Engineer: The target is the bacterial Doc toxin (death on curing protein).

Target sequence: MNIVIAKLAQQEFNDSKEFYEIEQSGLGFRFEKEIENSLLRIKQFPNTWPIELGDVRHYFVHKFPYKILYSVQDDIILILAFAHQHRKPYYWIERINQKEE

Starting minibinder sequence: MNIAILDQYELGHFLLIIKTRRFIRSSKSEANKRTLSSALEVFEGEMSAREGNRTFQASKDAGPAEFLRLASQGVAEFYAKKAAQ

Backbone model:
């Protein structure tokens, strides 16, 4: 099963990792490891975690106030967001509703 | 673990392909399956990510019959643009 990450989600991860590393040397690495472990659990058990909206599920990251917004699209896991829990609900919907200007 | 990073147009194009495959699998009409399979070949082939996303955004909320019409329209628009080049 393959993972597809929206570019804006990848940027959120990078920004969050940098934030934690600035807060404490090594904390960004710990955040990265928890995200990697989370993706492995989602890959192994893609339908286990609750639906948040439509076909999009959320997985609460261990030890960090983040959730992963994802959907299962056939044999692909689509990652839409690495969201801090205090972000505006559903802010990531715009990532799949982009129209050409 | 295989990971791909998609921009907004590539994501819409990818979702168009997925939705087309789903309607092919669920259709009870062999004629509709053939039409959708022909459209899928275009979507997976020479259609650009921007063209695919445009077709996806037009059809993302459509049920089976409307999706077939909109997918066919996306294919027709692709060939009309190609013929004008």

Analyst: All structures and binding changes here are computed predictions, not measurements.

Engineer: The first step combines Leu11Val, Arg25Leu and Asn53Leu. In the binder's first helix, Leu11 rests against target Leu78 and Ile96, and Arg25 forms a salt bridge with target Asp74. Binder Asn53, in the third helix, hydrogen-bonds to the backbone of target Gln98. Does its predicted binding make this variant worth synthesizing?

Analyst: No, it is predicted to bind far worse, with no reliable placement on the target. Shrinking a hydrophobic side chain while removing polar links may cost too much, though the effects can't be separated.

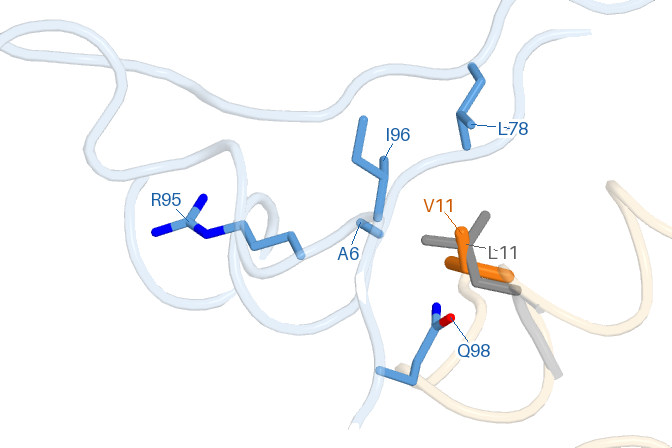
Leu11Val is shown with the old side chain gray, the new one orange, and target residues including Leu78 and Ile96 blue. In every panel, a dashed line is a polar contact in that particular model; some don't hold up in repeat predictions, and the text doesn't count them.

Engineer: Is predicted binding gained or reduced with Met1Gln, Ile18Leu and Glu41Arg? The binder's loop residue Met1 lies against target Ile3, Leu39, Leu40 and Lys43. Its first-helix Ile18 grazes target Gln73 and Asp74, and its second-helix Glu41 has no lasting contact.

Analyst: Neither; predicted binding is about the same. Binder Gln1 only brushes target Lys43, while positions 18 and 41 behave as before. The methionine's packing seems dispensable.

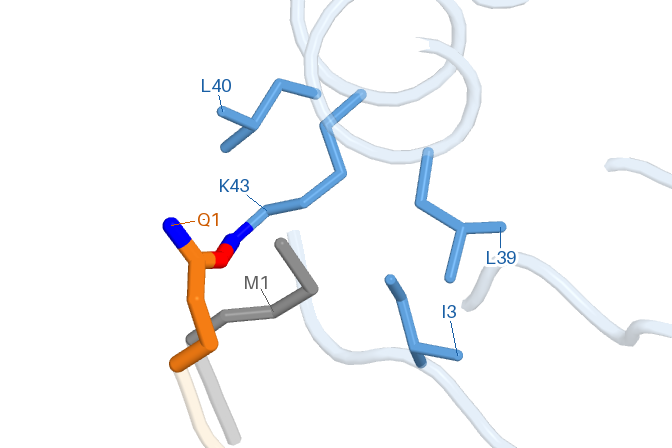
Met1Gln is shown beside target Ile3, Leu39, Leu40 and Lys43.

Engineer: How would you describe the impact of Leu6Glu, Arg25Tyr and Asn53Leu? Leu6, on the binder's strand, touches target Val4 and makes backbone hydrogen bonds with target Ile5 and Lys7. The other positions hold those links to target Asp74 and Gln98.

Analyst: Most likely very negative; no convincing complex is predicted. A charge beside hydrophobic target Val4 could disturb the strand pairing, but the lost polar links may also matter.

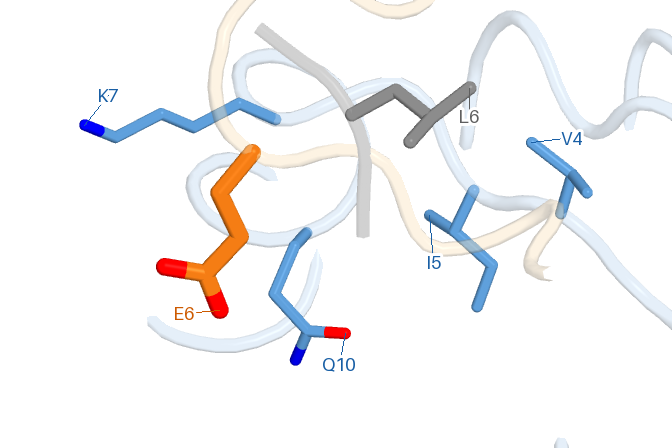
Leu6Glu is overlaid on the earlier design's pose near target Val4, Ile5 and Lys7.

Engineer: Binder Arg22, in the first helix, hydrogen-bonds to target Gln73 and forms a salt bridge with target Asp74. What would you expect Arg22Met to do to binding?

Analyst: Probably weaken it greatly. The modelled binder has no dependable position. Methionine is long but lacks arginine's charge and hydrogen-bond donors, suggesting that this site needs polar chemistry.

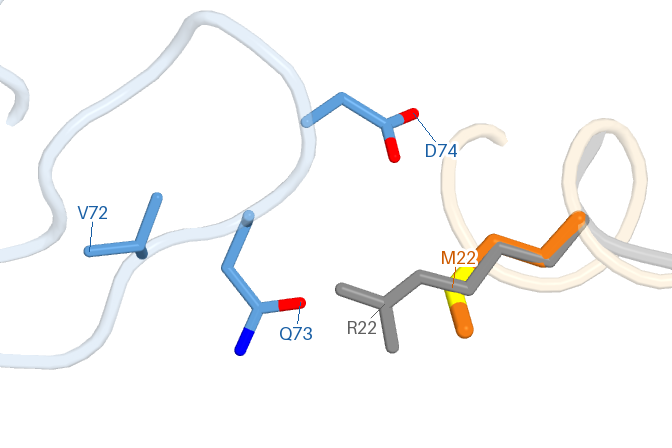
Arg22Met is overlaid on the earlier design's pose beside target Val72, Gln73 and Asp74.

Engineer: What does Arg25Pro do? It replaces the binder's other salt-bridge partner for target Asp74.

Analyst: It sharply weakens predicted binding and leaves the docking uncertain. Proline removes the charge and can also distort a helix, so either effect could be responsible.

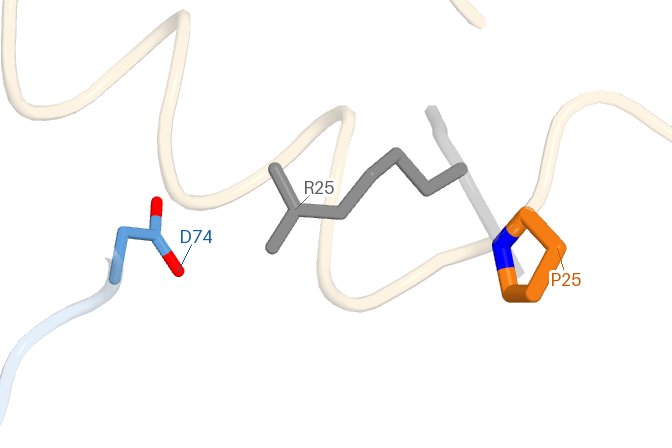
Arg25Pro is overlaid on the earlier design's pose next to target Asp74.

Engineer: Verdict on Leu6Phe, Leu11Phe and Arg50Lys? Binder Leu6 meets target Val4, binder Leu11 meets target Leu78 and Ile96, and the binder's third-helix Arg50 pairs with target Glu100.

Analyst: Highly detrimental in the prediction, with no trustworthy bound arrangement. Lysine preserves the charge, so I suspect the aromatic rings crowd sites that fit leucine, though no substitution is isolated.

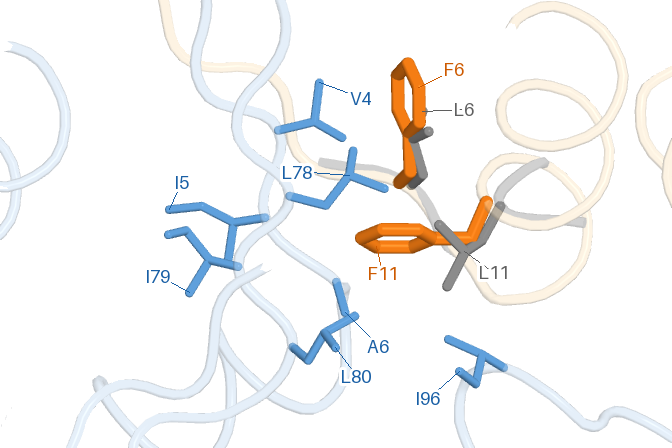
Leu11Phe and Leu6Phe are shown with target residues including Val4, Leu78 and Ile96.

Engineer: Going by predicted binding, is a variant with Asp7Trp, Gln8Thr and Leu11Met worth making? The binder's loop residue Asp7 skims target Lys7, its first-helix Gln8 leans on target Gln98, and its Leu11 sits against target Leu78 and Ile96.

Analyst: No, it is expected to bind much worse, and its contacts can't be assigned reliably. Bulky tryptophan, threonine's poorer fit to helices or methionine's different shape could each contribute.

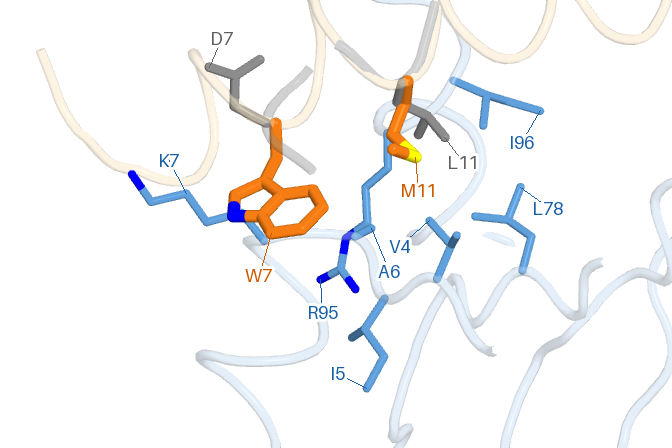
Leu11Met and Asp7Trp are overlaid on the earlier design's pose near target Lys7, Leu78 and Ile96.

Engineer: Do Ile5Phe, Leu15Val and Ile18Arg increase or reduce modelled binding? The binder's strand residue Ile5 contacts target Ile5, Lys7 and Gln10. Its first-helix Leu15 contacts target Gln73 and Ile96, and its Ile18 just reaches target Gln73 and Asp74.

Analyst: They reduce predicted binding severely, and no clear binding mode emerges. The strand may become crowded while the helix loses packing, but the cause is unresolved.

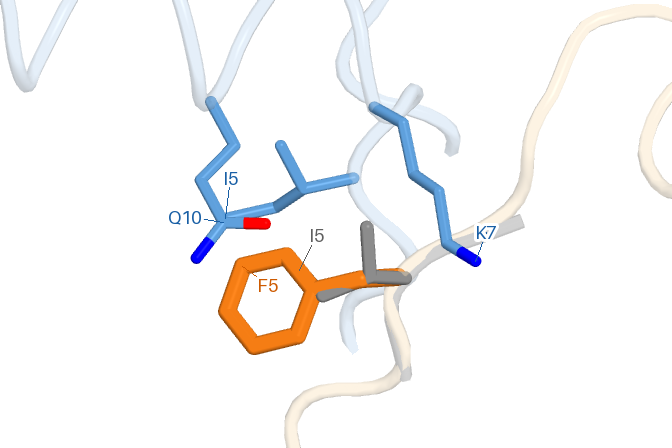
Ile5Phe is shown with target Ile5, Lys7 and Gln10.

Engineer: What is the impact of Ile3Val? Binder Ile3, in the loop before the strand, nestles against target Ile3 and Ile5.

Analyst: Strongly negative, most likely, with no credible complex predicted. Valine may be too short to cover this hydrophobic patch, although the contacts hardly explain so large an effect from one carbon.

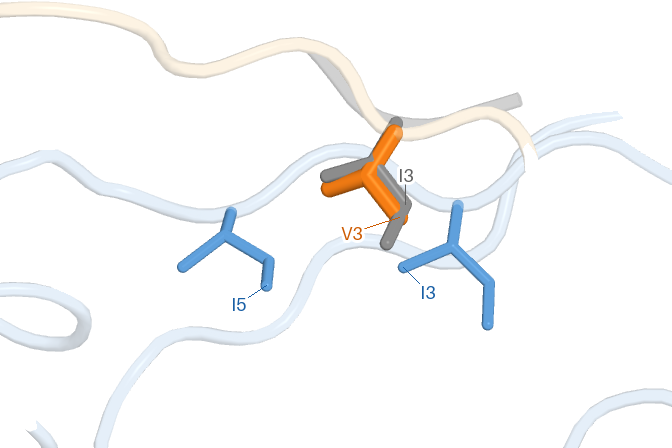
Ile3Val is shown against target Ile3 and Ile5.

Engineer: What would you expect from Met1Gln alone, given the methionine's contacts with target Ile3, Leu39, Leu40 and Lys43?

Analyst: Probably nothing; computed binding holds about steady. Glutamine only grazes target Ile3, Leu40 and Lys43. Binder Ile5 also loses its packing against target Ile5, and binder Arg54 its salt bridge to target Glu100, so none of these interactions looks essential.

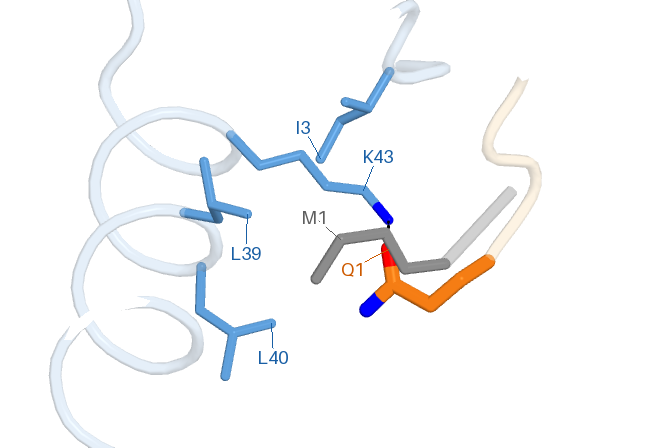
Met1Gln is shown near target Ile3, Leu39, Leu40 and Lys43.

Engineer: What do Ile5Leu, Leu6Tyr and Ile18Val do? Binder Ile5 and Leu6 lie along target Val4, Ile5, Lys7 and Gln10, and binder Ile18 brushes target Gln73 and Asp74.

Analyst: They greatly weaken predicted binding, leaving no settled placement. Altered branching and an added ring might upset the strand pairing, but the shortened helix residue could contribute too.

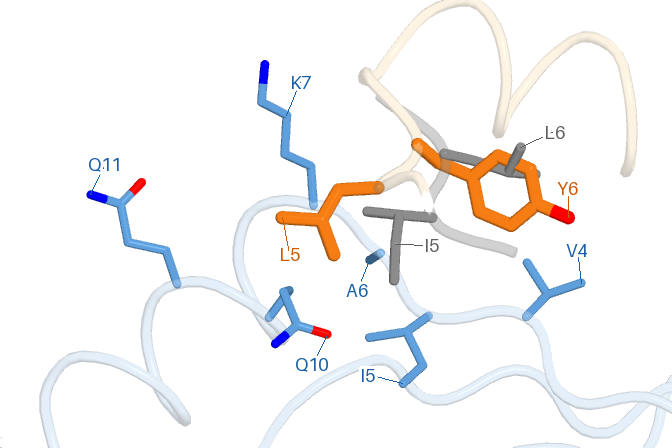
Leu6Tyr and Ile5Leu are overlaid on the earlier design's pose near target Val4, Ile5 and Lys7.

Engineer: Verdict on Ile3Tyr, Asn53Gln and Arg54Asn? The original binder residues respectively touch target Ile3 and Ile5, bond to the backbone of target Gln98, and pair with target Glu100.

Analyst: About neutral in the prediction, so the start remains the running best. Tyrosine keeps the hydrophobic contacts and adds target Leu39, while the binder's third-helix positions 53 and 54 disengage and its Met1 and Asn2 lose some contacts. Gains may offset losses, or those polar links may matter little.

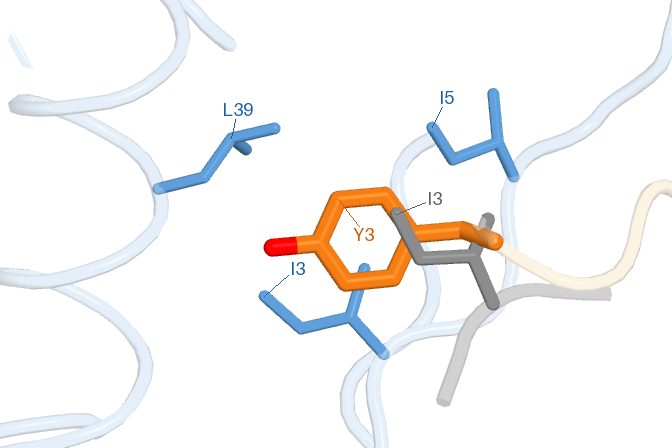
Ile3Tyr is shown with target Ile3, Ile5 and Leu39.

Engineer: Is the combination of Ile3Met, Leu11Ile and Ala58Arg worth synthesizing? Binder Ile3 touches target Ile3 and Ile5, binder Leu11 touches target Leu78 and Ile96, and the binder's third-helix Ala58 has no stable contact.

Analyst: Yes, likely. It is predicted to bind better and becomes the running best. Both hydrophobic positions keep their partners, with methionine adding target Leu39 and isoleucine adding target Ala6. The arginine finds no steady partner. Binder Tyr9 gains target Gln98 and binder Phe14 gains target Gln73, although backbone bonds to target Ile3 are lost. Broader packing may explain the improvement, but no single substitution can take the credit.

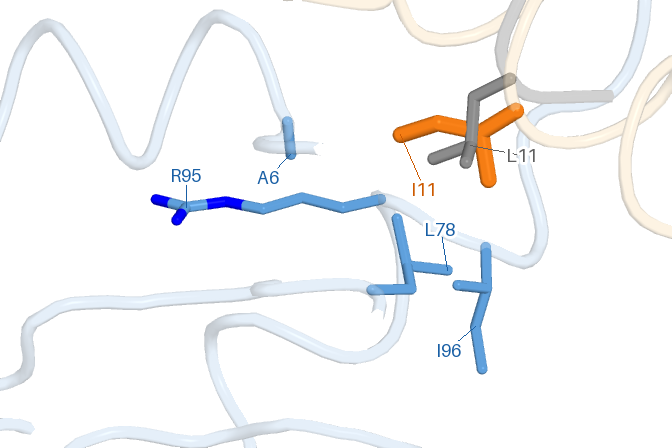
Leu11Ile is shown among target Ala6, Leu78, Arg95 and Ile96.

Engineer: In this running best, binder Ile18 presses against target Asp74. Is computed binding gained or reduced with Ile18Leu?

Analyst: Reduced, in the prediction, so isoleucine stays. Leucine only skims target Gln73 and Asp74. Binder Arg22 loses its hydrogen bond to target Gln73, and binder Phe14 shifts from that residue to target Val4. The same substitution appears in an earlier neutral combination, perhaps tolerated because isoleucine has little contact to lose there.

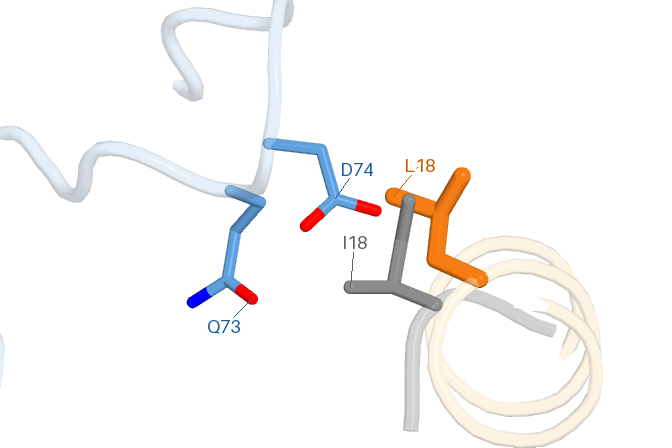
Ile18Leu is shown beside target Gln73 and Asp74.

Engineer: How would you describe the impact of Phe14Leu? This ring on the binder's first helix lies against target Gln73 and Ile76.

Analyst: Most likely positive, with a large predicted gain that makes it the running best. Leucine keeps only target Ile76. Binder Asn53 now bonds to target Gln98 without using that residue's backbone, while binder Tyr9 loses its packing and binder Arg54 its salt bridge. A smaller side chain may let the helix sit more comfortably, but the contacts don't explain the size of the gain.

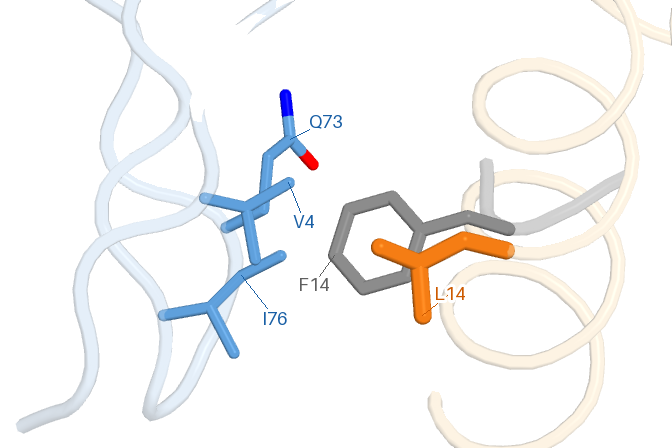
Phe14Leu is shown with target Val4, Gln73 and Ile76.

Engineer: What would you expect from Ala4Phe, Ile11Met and Arg58His? The binder's strand residue Ala4 now makes backbone bonds with target Ile3 and Ile5, its Ile11 contacts target Ala6 and Leu78, and its Arg58 rests on target Glu100.

Analyst: Predicted binding is much weaker, with no well-defined complex, so the running best stands. The ring may obstruct strand pairing. Methionine at binder position 11 again accompanies a large loss, though it is never tried on its own.

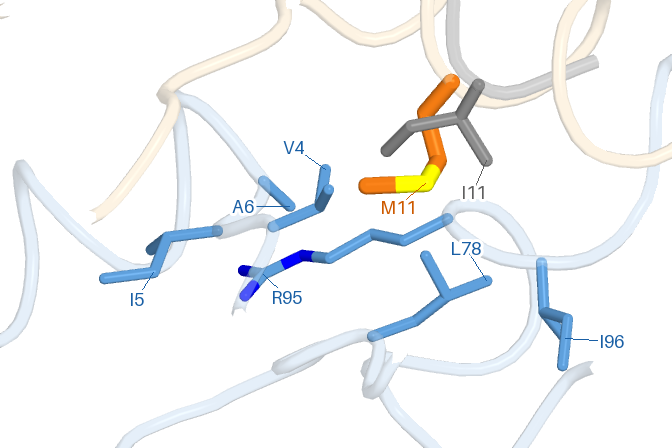
Ile11Met is shown with target residues including Ala6, Leu78 and Ile96.

Engineer: Which design is best overall?

Analyst: The one carrying Ile3Met, Leu11Ile, Phe14Leu and Ala58Arg. It is predicted to bind far better than the start, with a confidently modelled interface.

Final sequence: MNMAILDQYEIGHLLLIIKTRRFIRSSKSEANKRTLSSALEVFEGEMSAREGNRTFQRSKDAGPAEFLRLASQGVAEFYAKKAAQ

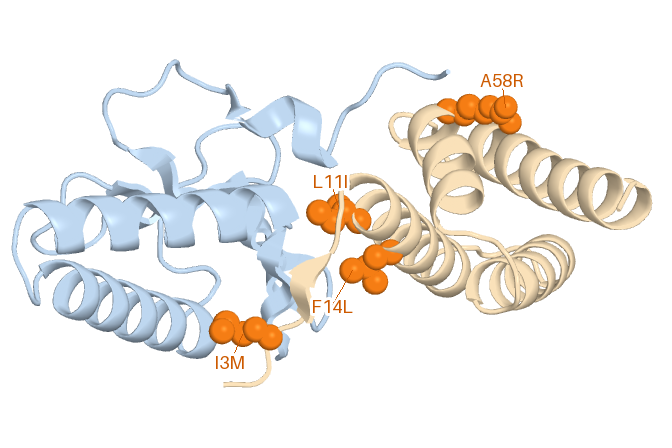
The final complex is shown with the target pale blue, the binder pale orange and side chains that differ from the start as orange spheres.

Engineer: What does this target want from a binder?

Analyst: The predictions favor a strand of binder Ala4, Ile5 and Leu6 paired along target Ile3 to Lys7. Just before it, binder position 3 suits a hydrophobic side chain larger than valine, such as methionine. On the binder's first helix, they favor aliphatic Ile11 against target Ala6 and Leu78, Leu14 against target Ile76, and Ile18 against target Asp74. Binder Arg22 and Arg25 supply positive charge for that aspartate. The third helix reaches target Ile96 to Glu100, although binder positions 53 and 54 seem more forgiving, as does position 1.

The predictions disfavor Ile3Val, Arg22Met, Arg25Pro and, where the isoleucine is well packed, Ile18Leu. Rings or negative charge on the binder's strand, and valine, phenylalanine or methionine at its position 11, also look risky, though that evidence comes only from combined substitutions.